# Side-chain swaps in a minibinder against acetolactate synthase

The binder covers a patch of strands on acetolactate synthase from Pontibaca methylaminivorans, along with the flanking loops and the C-terminal tail of the target chain. This surface mixes aromatic and charged side chains with accessible backbone.

Target sequence: MASGPYAVPSGQPVELHEVLTDDAPGELWLRFRFIAPEMGAADAEDSAADTAFLCKEVALPYMAAYGLDPARIVISFSEIETPFGEPASGIAQLFESFLPQSSDCIWEGL

Starting binder, 64 residues: MKELLKIVKEIMKKKGLKKYIESIEVKENKYGYIIFYVYLKDGRRAVIIFNKKGVLQNAFLEDN

In silico complex, binder last:
């Protein structure tokens, strides 16, 4: 179910498309997949800052509301909807990985 | 495998870390995920993970 608009730092429109739990890597990851149709025109550093904002404002409350304790949070943008885990050649996409703390998301540096 | 390693090196280059790479270890888990452990001269490591179709799943830097 798509969520309402978010006031991300860059001002670009983003919409939450899907939330996934993923433990195939050997630990639990929580993935928040957003559609960001204007990300191709946005500066990549601005989009990265948007992901940190969304981790704090969307992912942390989601974890608290559903009692989830993931080892990592992944916030992703795609300019259009794509199936998870499939190649998406020619489609603008990015993601950032975070360590959740009680009131913050710690960016993992890549 | 060579194509994934190229992607790993490009990720590290974009972050300014390629010249600090000390060694790279590659493992595959039981789900077919391919995991690159990129060890840096300062004791940190990057972990870069692809699924069995070669799609990047996550990338993060750890203190070790």

All structures and outcomes here come from computation, and no affinity is measured. Each candidate is built on and compared with the baseline, the best design so far. Swaps always refer to binder residues.

## The binder's fourth strand and the loop before it

The V55I and A59L candidate is predicted to reduce affinity. In the baseline, binder loop residue V55 rests against target G85, E86 and P87, and A59 on the fourth strand meets target L110. Both swaps add hydrophobic bulk that may crowd these sites, but no reliable complex emerges to show it.

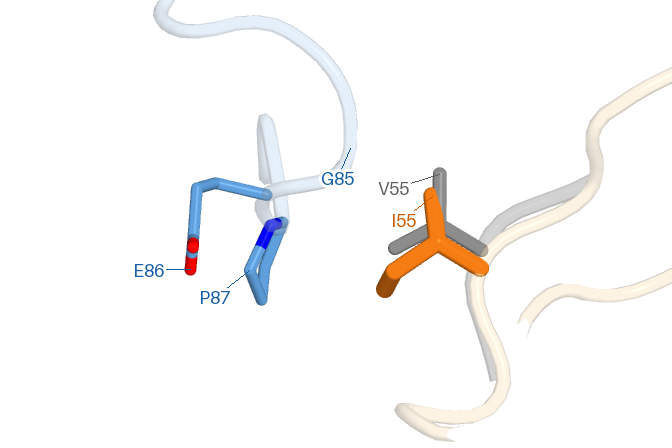
V55I beside target G85, E86 and P87, with the old side chain gray, the new one orange and target residues blue. Here and below, any dashes link polar atoms that lie close in one sampled model; some don't hold up in repeat predictions, and the text doesn't count them.

In terms of predicted binding, I48A with N58Q and A59V is a large step backward. Binder N58 lies against target W29 and hydrogen-bonds to target S97, while third-strand I48 only grazes target L110. Glutamine's extra methylene could displace the bonding amide, although the pose is too uncertain to separate the swaps.

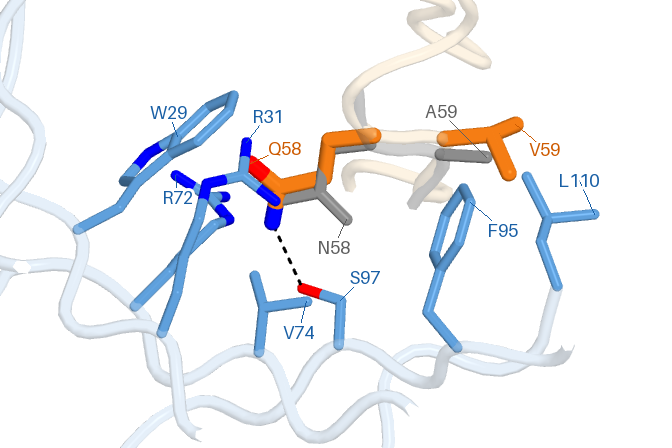
N58Q and A59V among target W29, S97 and L110.

Following K53Y, Q57L and A59D, the target is expected to be bound about as well as by the baseline. Binder loop position 53 loses its salt bridge to target E86 and merely brushes G85. On the fourth strand, L57 keeps the backbone hydrogen bond to target R31 and adds contact with F84, while D59 meets target F95 as well as L110. Binder K15 and Y33 gain hydrogen bonds to the target's L110 backbone and D22, respectively. Gains and losses may cancel, and the baseline stays.

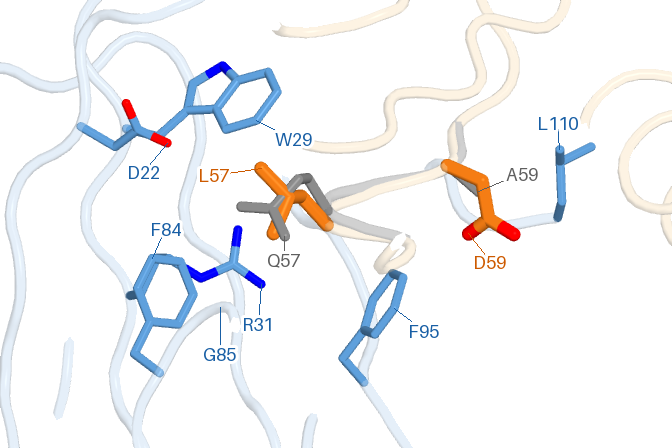
Q57L and A59D near target R31, F84, F95 and L110.

Compared with the baseline, the binder carrying V55A, L56E and Q57E shows a predicted loss of affinity. Alanine offers the target's G85–P87 loop less surface, and glutamate replaces the binder leucine that lies against target F95. Lost hydrophobic contact is a plausible cause, though the binder finds no dependable placement.

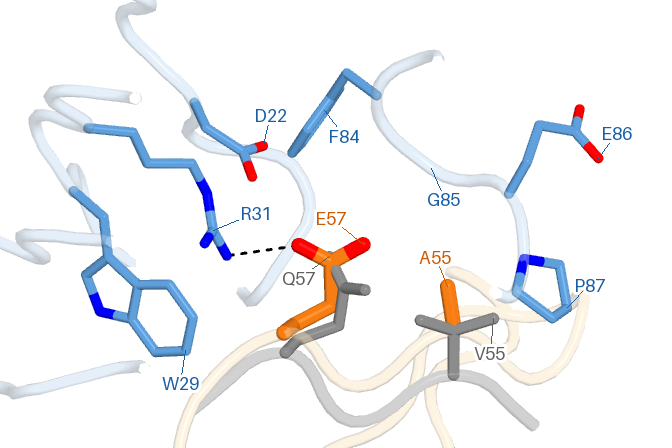
Q57E and V55A near target R31 and the F84–P87 loop.

In the model, N29T, L56N and N58Q appear to leave the binder far worse at binding, with no trustworthy pose. Binder N29, on the first strand, ordinarily hydrogen-bonds to the backbone of target A24. The swaps thus alter the hydrogen bonding available to target A24 and S97 and put a polar group beside target F95. N58Q again accompanies a large drop, but it is never tested alone.

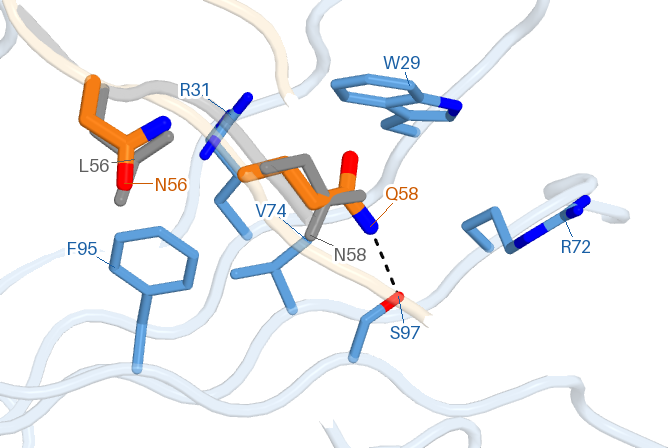
N58Q and L56N near target W29, F95 and S97.

## Around the target's C-terminal tail

The V8A and K15R candidate is predicted to enhance affinity. Both positions lie in the binder's first helix, and position 8 has no lasting target contact before or after. K15 simply lies against target L110, whereas R15 also hydrogen-bonds to its backbone, contacts target W107 and forms a salt bridge with target E96. Arginine's broad guanidinium group suits this mix of aromatic and polar partners and probably explains the gain. Both swaps enter the baseline.

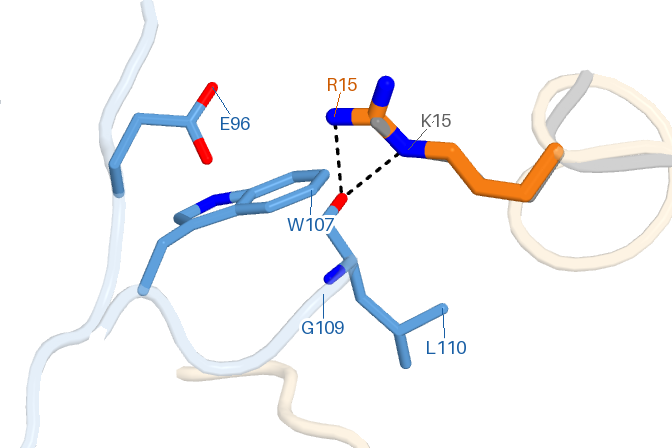
K15R with target E96, W107 and L110.

For predicted binding, I49L with L56Y and L61R is a step backward. Binder positions 49, on the third strand, and 56 still meet target W29 and F95, respectively. On the fourth strand, R61 keeps the backbone pairing with target E108 and trades packing on G109 for packing on W107 and E108, with hydrogen bonds to the W107 and G109 backbone. Further contacts appear elsewhere, so the contacts do not explain the loss.

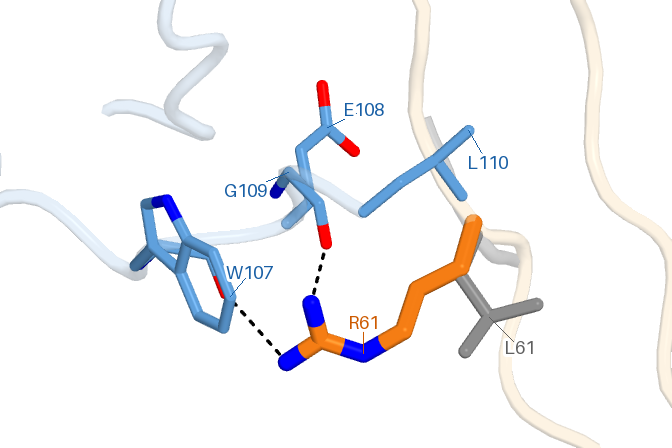
L61R beside target W107, E108 and G109.

After L17H and A46S, the target is expected to be bound less well than by the baseline. Binder loop position 17 moves from grazing target L110 to fuller contact, while third-strand position 46 remains marginal. Both swaps bring polar groups near a hydrophobic side chain, which may outweigh the closer fit.

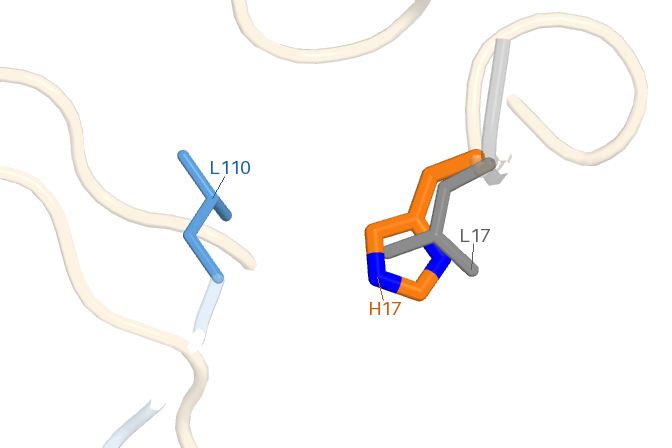
L17H beside target L110.

## Across the target's strands and adjoining loops

Relative to the baseline, the binder with V55T and F60M shows a computed loss of affinity. Threonine resembles valine in shape but presents a hydroxyl to the target's G85–P87 loop. Methionine removes the fourth-strand ring that lies against target R72 and E108. Either could matter, and the modelled complex is too uncertain to decide.

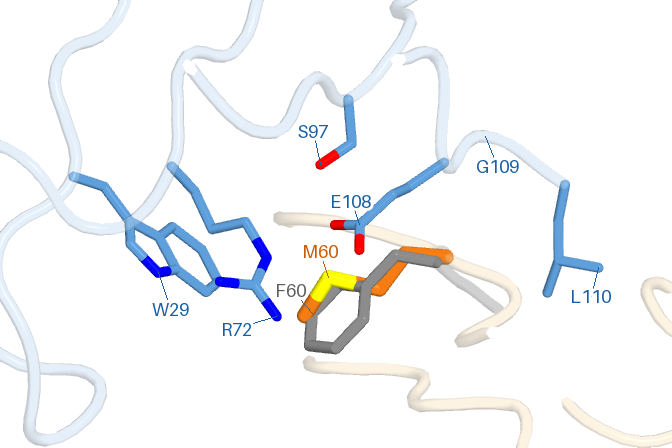
F60M near target W29, R72 and E108.

In the model, Y31R, I49T and Q57M appear to leave the binder better at binding. The binder's new loop residue R31 keeps contact with target A24 and adds a salt bridge to target D23. Binder T49 still meets target W29. Binder M57 preserves the backbone hydrogen bond to the target's own R31 and reaches target F84. Leucine also reached F84 in a neutral candidate, so that contact does not guarantee a gain. All three swaps are carried forward, with the credit shared.

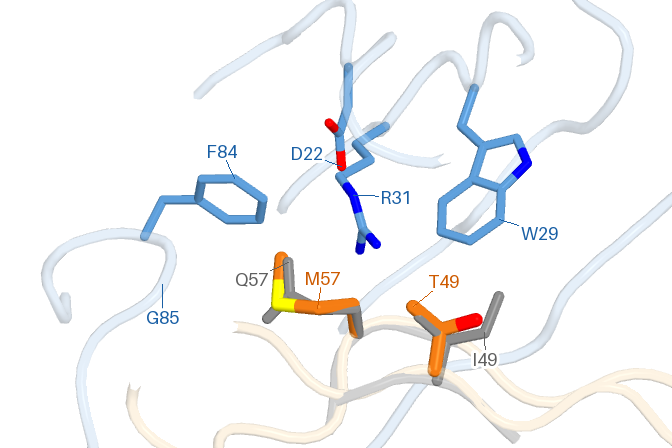
Q57M and I49T near target W29, R31 and F84.

The L56F, F60R and L61I candidate is predicted to lower affinity. Binder F56 still meets target F95, but R60 places a positive charge close to target R72. Binder I61 keeps its backbone pairing with target E108 while losing contact with L110, and binder R15 loses target W107. Charge repulsion and a looser fit around the tail are both plausible causes.

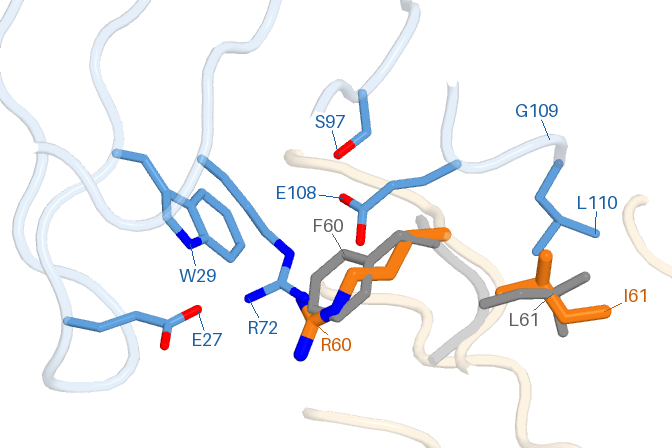
F60R and L61I near target R72, E108, G109 and L110.

In terms of predicted binding, R31W with A59L and F60Q is a large setback. The swaps remove the charge that pairs with target D23, enlarge the side chain facing target L110 and take the ring away from target R72. Without a credible pose, their separate costs are unknown.

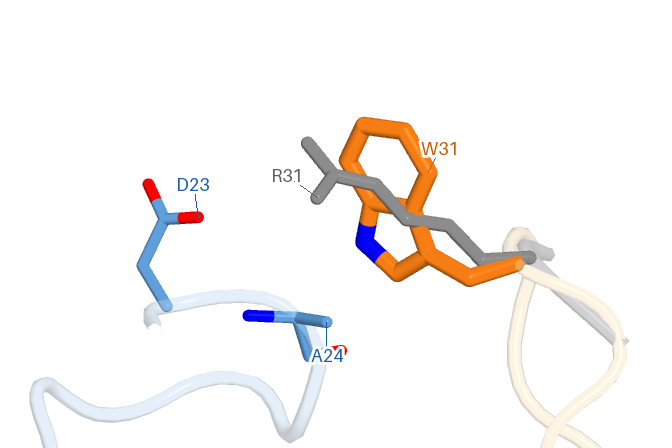
R31W near target D23 and A24, with the variant laid onto the baseline's pose.

## The edges of the interface

Following Y33L and A46G, the target is expected to be bound far less well than by the baseline, and no convincing complex forms. Binder Y33, on the second strand, lies against target A24, whereas A46 hardly reaches target L110. Glycine favors strands poorly and may weaken the binder's sheet, but this pair cannot establish which swap is responsible.

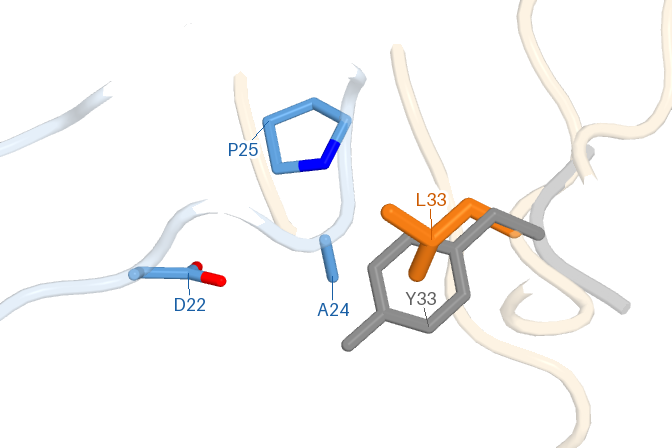
Y33L near target D22, A24 and P25, with the variant laid onto the baseline's pose.

Compared with the baseline, the binder carrying I11V, R15L and L61V shows a large predicted loss of affinity. Binder helix residue I11 has no persistent target contact. Leucine at 15 cannot reproduce arginine's polar bonds to target E96 and L110, and valine shortens the side chain against target G109 and L110. The pose is unreliable, so a weakened hold on the tail remains an inference.

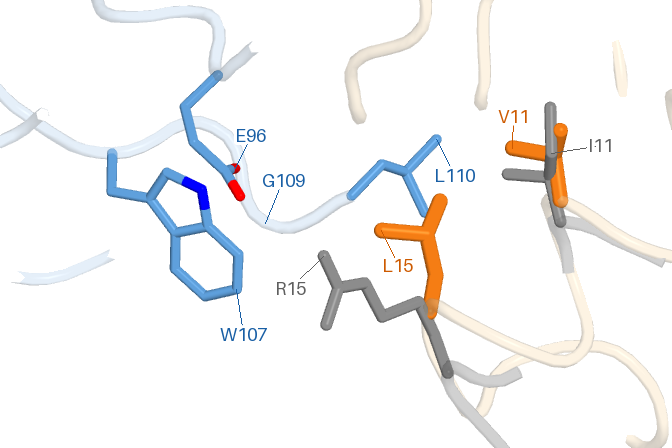
R15L and I11V with target E96, W107 and L110, the variant laid onto the baseline's pose.

In the model, K9L and M12I appear to leave the binder no better or worse at binding. In the binder's first helix, position 9 makes no regular target contact with either side chain, and I12 only skims target L110 where methionine sat against it. That small change seems tolerated, and the baseline stays.

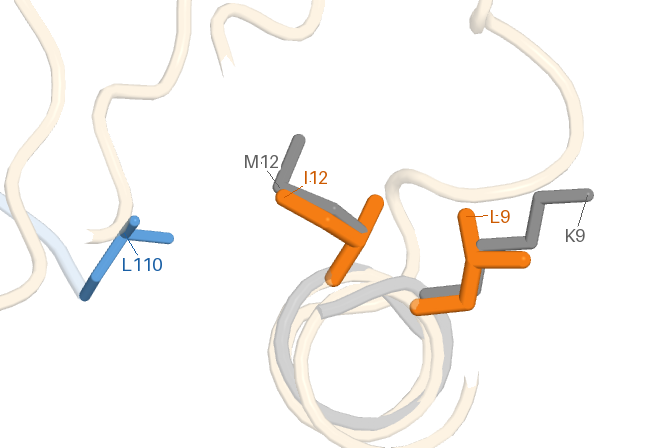
M12I and K9L, shown with target L110.

The M12I, E28K and Y33L candidate is predicted to raise affinity, and it becomes the baseline. Binder I12 now sits against target L110, and L33 covers target P25 as well as A24, a nonpolar pair suited to leucine. First-strand position 28 makes no sustained target contact before or after, though its charge reversal might suit the acidic target. No swap can be credited alone. The tolerance of Y33L here points to A46G, or its pairing with Y33L, as the source of the earlier drop.

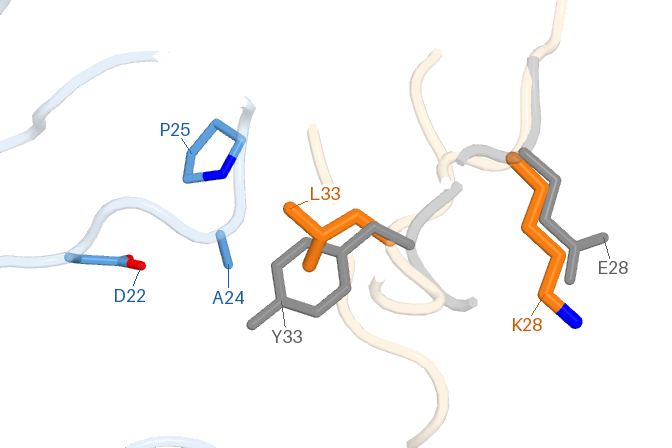
Y33L and E28K, shown with target D22, A24 and P25.

## What the predictions favor

The best design overall carries V8A, M12I, K15R, E28K, Y31R, Y33L, I49T and Q57M. It is predicted to bind far better than the starting binder, and its interface is modelled with confidence.

Final binder: MKELLKIAKEIIKKRGLKKYIESIEVKKNKRGLIIFYVYLKDGRRAVITFNKKGVLMNAFLEDN

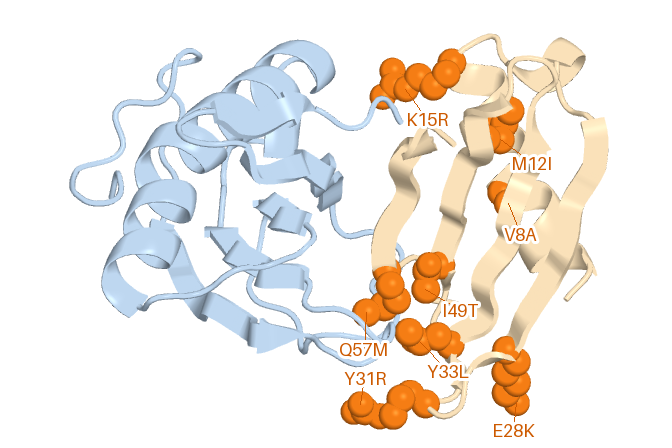
The final complex, with the target pale blue, the binder pale orange and side chains that differ from the start as orange spheres.

At the target's tail, the predictions favor arginine at binder position 15, which contacts target W107 and L110 and bonds to the L110 backbone. Its salt bridge to target E96 is absent from the final model. Nonpolar binder residues I12, A59 and L61 also gather around target L110, and L61 pairs its backbone with target E108.

Along the target's D23–P25 loop, they favor a positive charge at binder position 31, a hydrogen-bonding asparagine at 29 and a hydrophobic side chain at 33. Across the target's strands, binder T49, N58 and F60 meet W29, N58 bonds to S97, and L56 covers F95. Binder F60 and E62 give target R72 an aromatic neighbor and an opposite charge. The target's F84–P87 loop takes nonpolar contact from binder V55 and M57, a hydrogen bond from N51 and a salt bridge from K53.

The predictions argue for keeping binder V55, L56, N58, F60 and L61, since every candidate that alters one fares worse. They also disfavor larger hydrophobic residues at binder position 59, glycine or serine at 46, loss of arginine at 15 or 31, and a positive charge beside target R72. Because the swaps always come in groups, these preferences are firmer for combinations than for any single residue.